Engineer: An arginine stands out among the acidic residues of one helix at this site. The target is an SDR family oxidoreductase from Pseudomonadota, possibly a single domain of it, and the binder is an antibody Fv.

Target: MQENKVIIITGGSSGIGRAAALRFANQGDKVLITGRRAGPIEKTMAEHQNIAGLIADTASAEDAERTIAEAIGKWGRLDTLVNNAGAGAIL

Starting Fv: VH: EVQLEQSGAELMKPGASVKISCKATGYIVVKHYLEWIKQRPGHSLEWIGEILAYRGKEYYNEKVKGKVTFTADASSNTAYMQLSSLTSEDSAVYYCARFEFPGAYWGQGTTLTVSS VL: DIELTQSPATLSVTPGDSVSLSCRASQSVDERLHWYQQKSHESPRLLIKYADLSLSGIPSRFSGSGSGTDFTLSINSVETEDFGVYFCQQNKKLPWTFGGGTKLDIK

Predicted structure:
């Protein structure tokens, strides 16, 4: 009965954002994480098949648009945006 | 697995138009940015532009203003680049590509020769 | 437009040598600088993404470094299969741009 969600988590490759990404992915959700450093993103993606990643600067409107497009392109929808980068997770 | 398969080589006369195709397998081409790149013999790669077809978004490098038009067809999963008013300077290999973290996917290239 | 300047234009080396190829950006591209290898009559092959991350299947003798405006591709112990042209590319700011290339000749 529970429908899998499509979630974007900014700053999702470290700290609270990474923990949230893994928790959602373990529940069956599809998670797109973003960050400025490719290495931590790749490492987090390797931990679960439901986690995808993208390099993005939260101050860039172009990066935000490309992030949304990636989630919709991969999974057909976007249900939740978790703006976690630089300030901590607000869910 | 993602693959991009381009149409075959073209031999064209100056002033003509040509349409190069890029067929995607392994993903839905209209739902992702698709890049087009030009390479003249002995020269570097030159980014022509990109299309995100399902949102109707297109970006053309200023250097190709008025020369190039991008389209895509969802039913055939194929993107197209049309070049108009061909000159010898359009003789090049043209690539389609998808730049996706963590990698990139490139078509095999389409050689265009424009000669009198 | 962000201009990428590669040097040297040509580099002649003996197999077994170690070399460094330079790419300089006209303004900061942060880490959004990528390295491609292109052999004659082939599509470009992505070697290094985001300045220093190797793709799966790329020989470990290839490594990248740098950030901002100055970037280096290093090849330790060049092999005969490595000759070709190497390009840098940025995706920080539209339009995306490529460097002019460094040709690696094997002597």
């Amino acid at each position: 009965m529970q429908e899998n969600k499509v979630i974007i988590i900014t700053g999702g490759s470290s700290g609270i954002g990474r923990a949230a990404a893994l928790r959602f992915a373990n529940q069956g959700d599809k998670v797109l994480i973003t960050g400025r450093r490719a290495g931590p993103i790749e490492k987090t993606m390797a931990e679960h098949q439901n986690i995808a990643g993208l390099i993005a600067d939260t101050a860039s409107a172009e990066d935000a648009e490309r992030t949304i497009a990636e989630a919709i392109g991969k999974w057909g929808r976007l249900d939740t945006l978790v703006n976690n980068a630089g300030a901590g997770a607000i869910l | 697995e993602v693959q991009l398969e381009q149409s075959g080589a073209e031999l064209m006369k100056p002033g003509a138009s040509v349409k190069i195709s890029c067929k995607a397998t392994g993903y839905i081409v209209v739902k992702h940015y698709l890049e087009w790149i030009k390479q003249r013999p002995g020269h570097s790669l030159e980014w022509i532009g990109e299309i995100l077809a399902y949102r109707g978004k297109e970006y053309y490098n200023e250097k190709v203003k008025g020369k190039v038009t991008f389209t895509a067809d969802a039913s055939s999963n194929t993107a197209y680049m049309q070049l108009s008013s061909l000159t010898s300077e359009d003789s090049a290999v043209y690539y389609c590509a998808r730049f996706e973290f963590p990698g990139a996917y490139w078509g095999q290239g389409t050689t265009l020769t424009v000669s009198s | 437009d962000i201009e990428l300047t590669q040097s040297p234009a040509t580099l002649s080396v003996t197999p077994g040598d170690s070399v460094s190829l330079s790419c300089r950006a006209s303004q900061s591209v942060d880490e959004r600088l990528h390295w491609y290898q292109q052999k004659s009559h082939e599509s470009p092959r992505l070697l290094i993404k985001y300045a220093d991350l190797s793709l799966s299947g790329i020989p470990s003798r290839f490594s990248g470094s740098g950030s901002g405006t100055d970037f280096t591709l290093s090849i330790n112990s060049v092999e005969t299969e490595d000759f070709g042209v190497y390009f840098c590319q940025q995706n920080k700011k539209l339009p995306w741009t490529f460097g002019g290339g460094t040709k690696l000749d094997i002597k």

Analyst: That is target R66, which meets Y33 and E50 of the heavy chain (HC) and W96 of the light chain (LC), numbering each chain sequentially. Every structure and binding effect here is a model's prediction, plausible but unmeasured.

Engineer: LC N91, in CDR-L3, has no steady target contact. What does N91T do?

Analyst: Predicted binding is improved, and this variant becomes the parent sequence, the basis for comparison. Threonine makes no steady contact either, but HC E50 no longer sits near the like charge of target E62, so the benefit may be indirect.

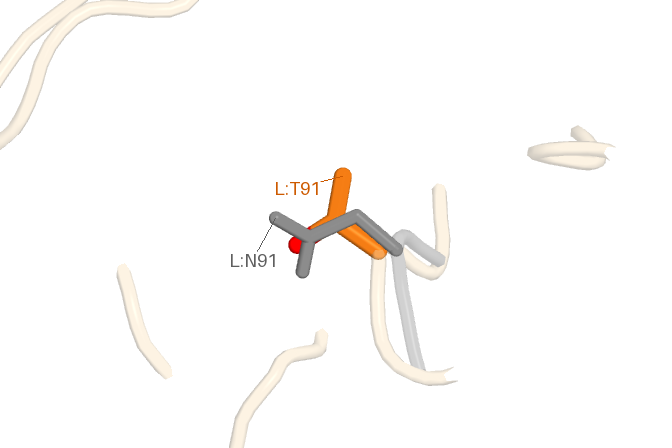
LC N91T is shown with the old side chain gray and the new one orange; target residues, blue in close-ups, are too distant to appear. These views use one predicted model apiece and draw its polar contacts as dashes; the text goes by what most predictions agree on, which may be fewer bonds.

Engineer: HC K31 rests on target G73, LC L94 on target E62, and LC W96 on target R66. What about HC K31L with LC L94I and W96F?

Analyst: Computed binding goes down sharply. The model cannot place the antibody reliably, so no contacts are available to explain the drop.

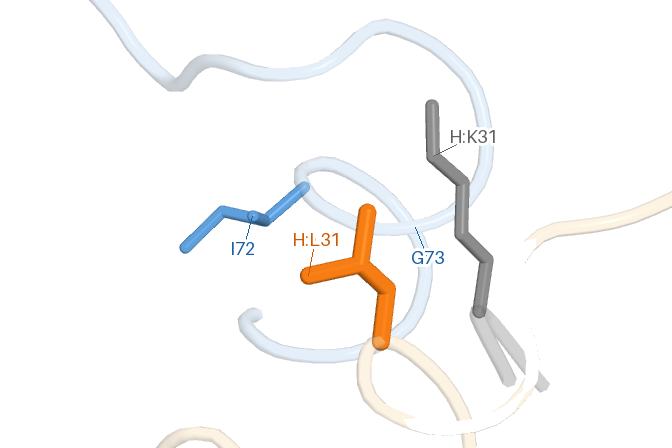
HC K31L is shown beside target I72 and G73.

Engineer: Suppose HC K31L and LC L94I come instead with LC L55V, at a CDR-L2 position without steady contact.

Analyst: That variant is far less likely to bind, by the model. Its placement is again uncertain, and no single mutation can be blamed.

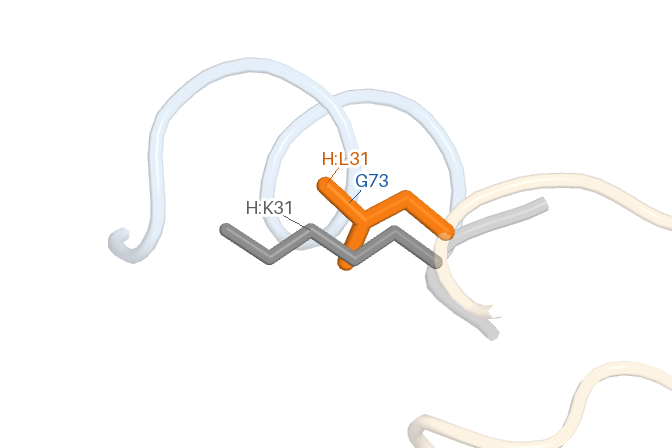
HC K31L is shown with target G73.

Engineer: And HC K31L and LC L94I with HC P102T? That CDR-H3 proline grazes target E42.

Analyst: The modelled interaction gets stronger, and all three enter the parent sequence. HC L31 still rests on target G73, LC I94 brushes target E62 and R66, and HC T102 has no steady contact. LC E31 gains a hydrogen bond to the backbone of target A38. Replacing proline may let the loop settle differently; the other two mutations are evidently acceptable in this company.

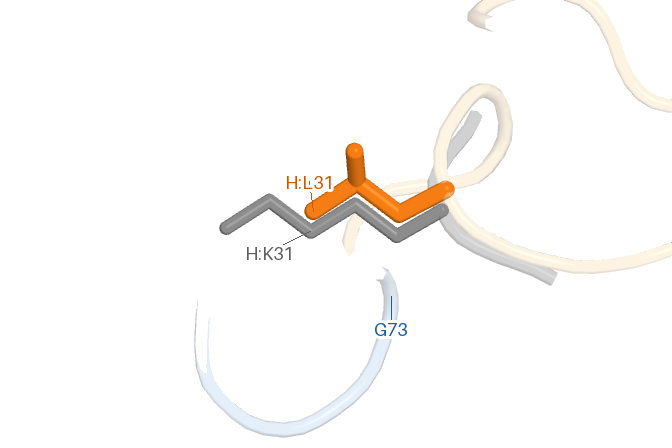
HC K31L appears next to target G73.

Engineer: HC Y54, in CDR-H2, lies against target I72 and hydrogen-bonds to the backbone of A69. What happens with HC Y54F and the reversal LC I94L?

Analyst: Predicted binding is essentially unchanged, so the parent sequence stays. Phenylalanine keeps the packing without the hydrogen bond, and LC L94 brushes the same residues as isoleucine did. The hydroxyl probably contributes little.

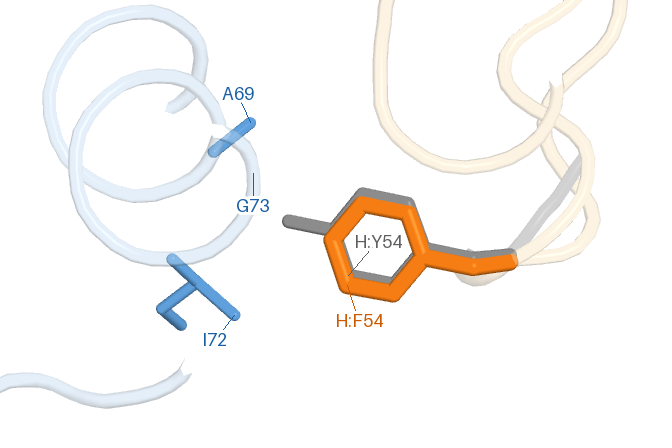
HC Y54F is shown with target A69, I72 and G73.

Engineer: HC F101, in CDR-H3, nestles among target A38, I41, E42, M45, G53, L54 and I55. HC R55 grazes target I68, A69 and I72, and LC L53 leans on target E42. How do HC R55K, HC F101L and LC L53Q fare?

Analyst: They are computed to be strongly unfavorable. HC L101 loses target A38 and L54, HC K55 has no steady contact, and LC Q53 shifts to target A38. HC L31 leaves target G73, although LC K49 gains a salt bridge to target E42. Leucine may underfill the largely nonpolar patch between helix and strand, but its effect isn't isolated.

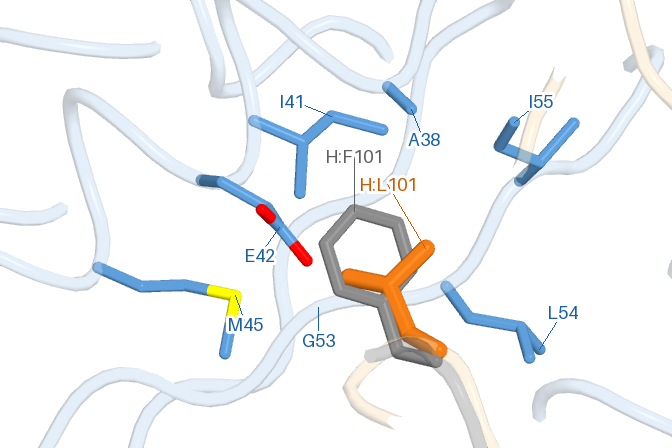
HC F101L is shown among target A38, I41, E42, M45, G53, L54 and I55.

Engineer: What about HC H32L with LC W96Q? The CDR-H1 histidine contacts target G73 and K74, and the tryptophan lies against target R66.

Analyst: Predicted binding is reduced. HC L32 touches target E70 and G73, giving up K74, while LC Q96 makes no steady contact. Losing an aromatic face against arginine could be the cost, as could losing the histidine's packing.

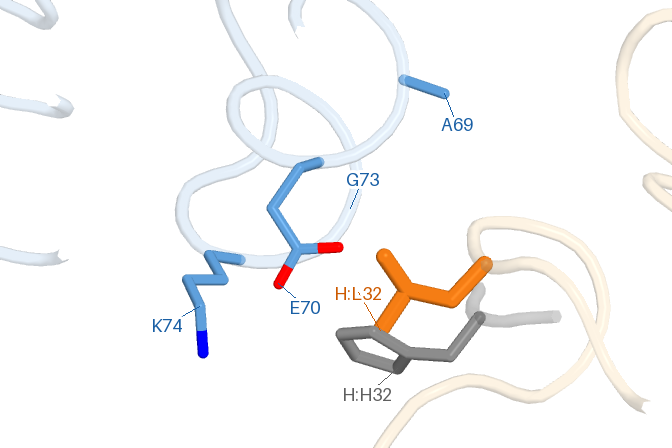
HC H32L is shown with target A69, E70, G73 and K74.

Engineer: HC E50 forms a salt bridge with target R66, near E62. In CDR-L1, LC E31 contacts target R37 and the A38 backbone, while LC R32 lies on target I55 and pairs with D63. What do HC E50D, LC E31Y and LC R32V do?

Analyst: The modelled interaction gets much weaker. HC D50 keeps its salt bridge, but LC Y31 loses the backbone hydrogen bond, and LC V32 only skims target I55. HC L31 also leaves target G73. Valine cannot pair with target D63, which probably accounts for part of the loss.

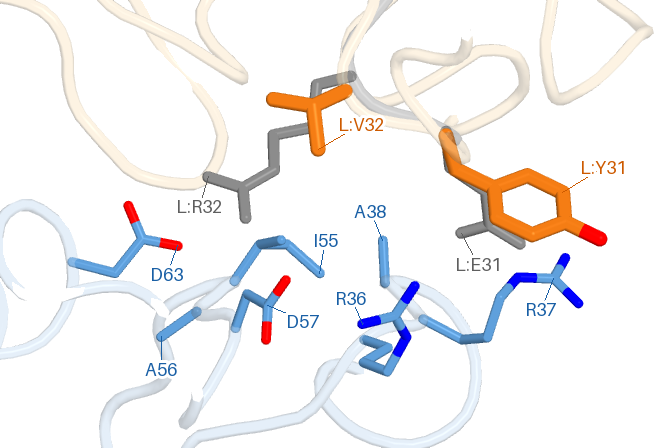
LC E31Y and R32V are shown near target R36, R37, A38, I55 and D63.

Engineer: HC E100, in CDR-H3, has no steady contact now. What if HC E100D accompanies LC W96F, changing the ring against target R66?

Analyst: Computed binding goes up, and both join the parent sequence. HC D100 sits near the like charge of target E70, and LC F96 only brushes target R66, neither an obvious benefit. The gain may lie elsewhere: LC K49 forms a salt bridge with target E42, and LC L53 reaches target A38.

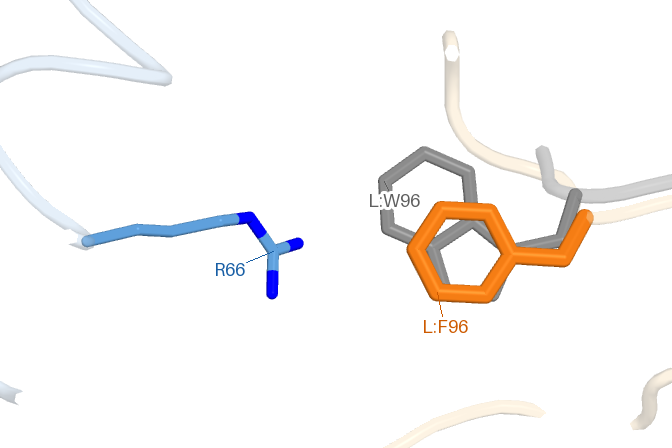
LC W96F is shown beside target R66.

Engineer: HC Y59, in CDR-H2, lightly touches target E65, and LC R32 still engages target I55 and D63. How about HC Y59L with LC R32Y?

Analyst: By the model, this variant is much less likely to bind, and no dependable arrangement emerges. Removing the positive partner of target D63 is a plausible cause, though two things changed.

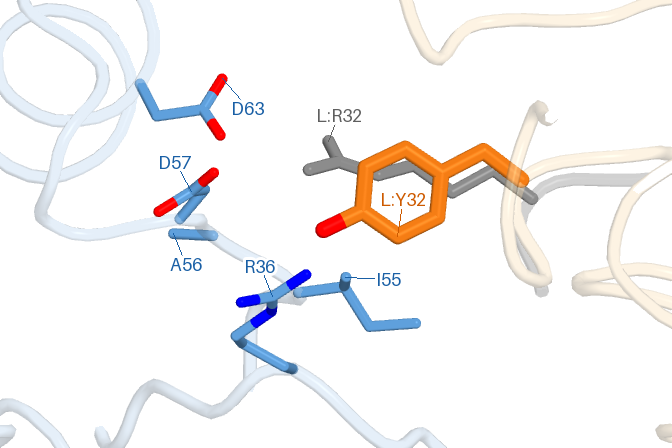
LC R32Y is shown with target R36, I55, A56, D57 and D63.

Engineer: HC Y33, in CDR-H1, lies against target R66. What does Y33Q do alone?

Analyst: Predicted binding is greatly reduced. Glutamine still touches target R66, and HC L52 and LC I94 gain packing, but HC Y54 loses its hydrogen bond to target A69 and HC K57 its packing against target E65. A flexible amide probably supports the arginine's flat charged group less well than tyrosine's ring.

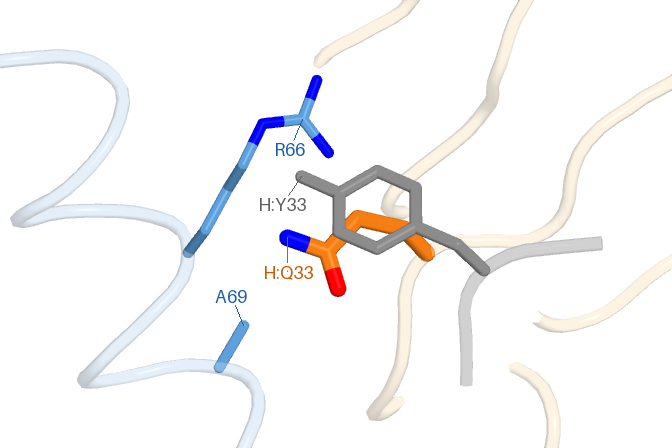
HC Y33Q is shown with target R66 and A69.

Engineer: HC I28 has no steady contact, LC L53 covers target A38, G39 and E42, and LC I94 skims target E62 and R66. What comes of HC I28T with LC L53F and I94L?

Analyst: Computed binding stays about level, and none is kept. LC F53 covers the same residues, and LC L94 settles against target E62. LC E31 loses its backbone hydrogen bond, and LC D30 approaches the like charge of target D57. There seems to be room for a ring at LC 53, without evident reward.

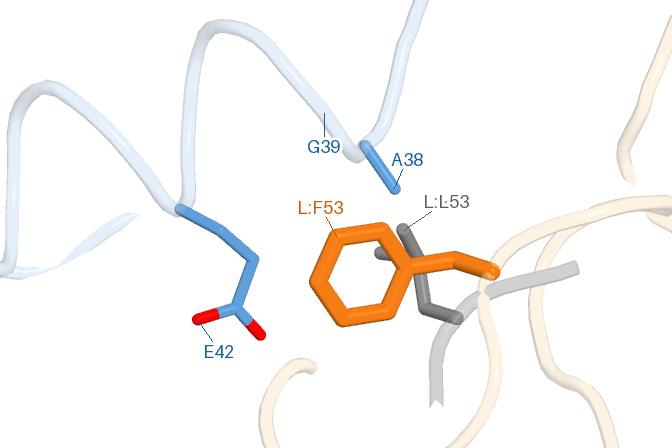
LC L53F is shown with target A38, G39 and E42.

Engineer: And LC R32Y by itself, replacing the arginine that meets target I55 and D63?

Analyst: It is computed to be highly unfavorable, leaving no reliable placement. This time the effect belongs to one position. Arginine can lay its aliphatic stem on target I55 and offer its charge to D63, a combination tyrosine presumably cannot replace.

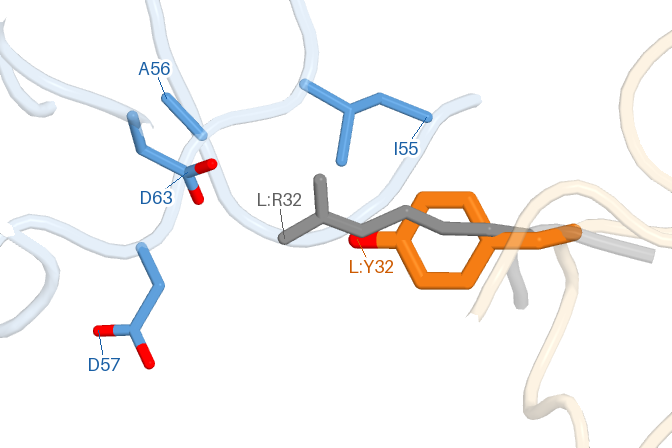
LC R32Y appears with target I55, A56, D57 and D63.

Engineer: HC F101 occupies the patch around target I41 and M45, and LC F96 grazes target R66. What about HC F101T with LC F96N?

Analyst: Computed binding goes down steeply, and the model settles on no convincing complex. Both rings give way to small polar groups. Threonine probably leaves the patch poorly covered, though the asparagine may contribute too.

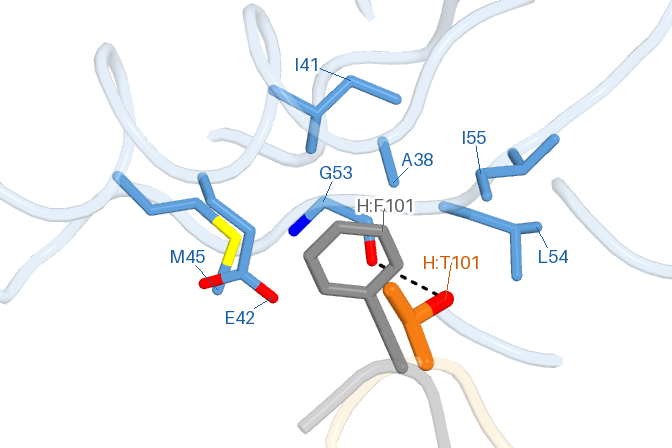
HC F101T is shown among target A38, I41, E42, M45, G53, L54 and I55.

Engineer: HC Y54 still contacts target I72 and the A69 backbone, while HC A104, in CDR-H3, has no steady contact. How do HC Y54S and A104M fare?

Analyst: The variant is more likely to bind, by the model, and becomes the parent sequence. Neither new residue steadily touches the target. HC Y33 gains a hydrogen bond to target E65 as HC K57 loses its salt bridge there, and HC F101 regains target L54. The pair may let those aromatics seat better, but neither mutation can take sole credit.

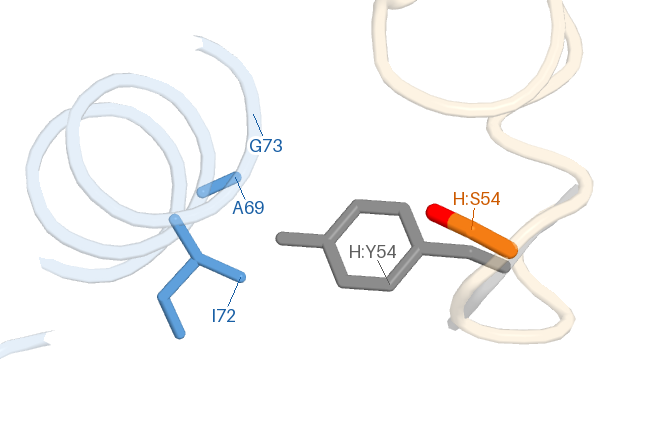
HC Y54S is shown with target A69, I72 and G73.

Engineer: HC L31 touches target G73, HC Y33 meets target E65 and R66, and HC F101 covers its patch. What do HC L31V, Y33W and F101L do?

Analyst: The modelled interaction gets far weaker. HC V31 keeps target G73, and HC W33 keeps target R66 but loses the E65 hydrogen bond. HC L101 gains target I55 while losing E42, M45 and L54. LC E31 loses its backbone hydrogen bond, and LC L53 leaves target E42. Poorer filling and the missing hydroxyl are both plausible causes.

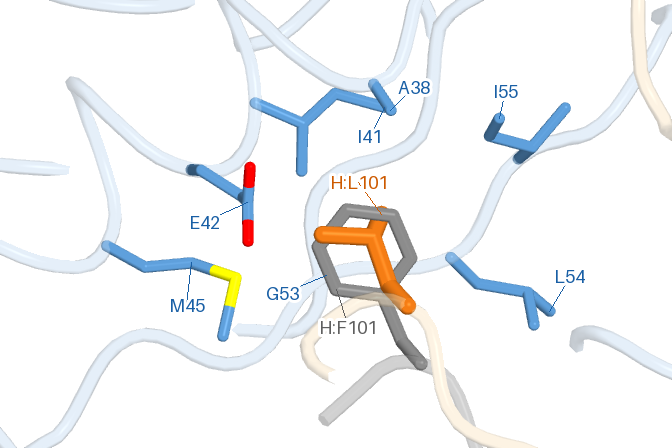
HC F101L appears with target A38, I41, E42, M45, G53, L54 and I55.

Engineer: Which design comes out best overall?

Analyst: The one carrying HC K31L, Y54S, E100D, P102T and A104M with LC N91T, L94I and W96F. Its predicted binding is greatly improved over the start, and the model is confident of its interface.

Final Fv: VH: EVQLEQSGAELMKPGASVKISCKATGYIVVLHYLEWIKQRPGHSLEWIGEILASRGKEYYNEKVKGKVTFTADASSNTAYMQLSSLTSEDSAVYYCARFDFTGMYWGQGTTLTVSS VL: DIELTQSPATLSVTPGDSVSLSCRASQSVDERLHWYQQKSHESPRLLIKYADLSLSGIPSRFSGSGSGTDFTLSINSVETEDFGVYFCQQTKKIPFTFGGGTKLDIK

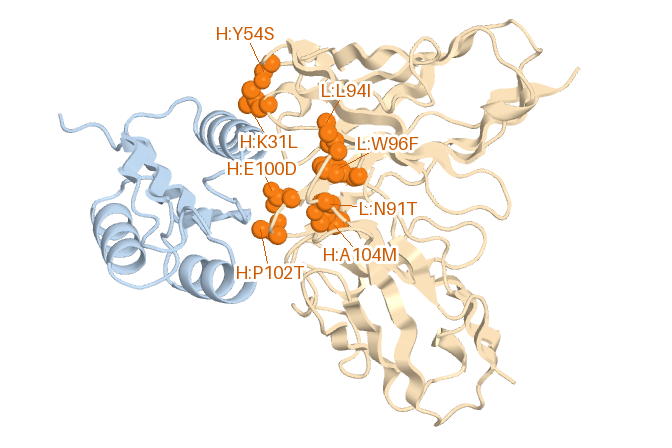
The final complex is shown with the target pale blue, the binder pale orange, and side chains that differ from the start as orange spheres.

Engineer: So what does this target want from a binder?

Analyst: The predictions favor phenylalanine at HC 101 for the patch around target I41 and M45, arginine at LC 32 for target I55 and D63, and tyrosine at HC 33 for target E65 and R66. Single mutations support the latter two, while the case for phenylalanine rests on combinations. Around them, the modelled salt bridges pair HC E50 with target R66, LC E31 with target R37, and LC K49 with target E42.

The predictions allow leucine or phenylalanine at LC 53 and, alongside other mutations, serine at HC 54 and a smaller ring at LC 96. They disfavor variants that shrink HC F101, remove the charge of LC R32, or replace HC Y33, even when the replacement still touches target R66.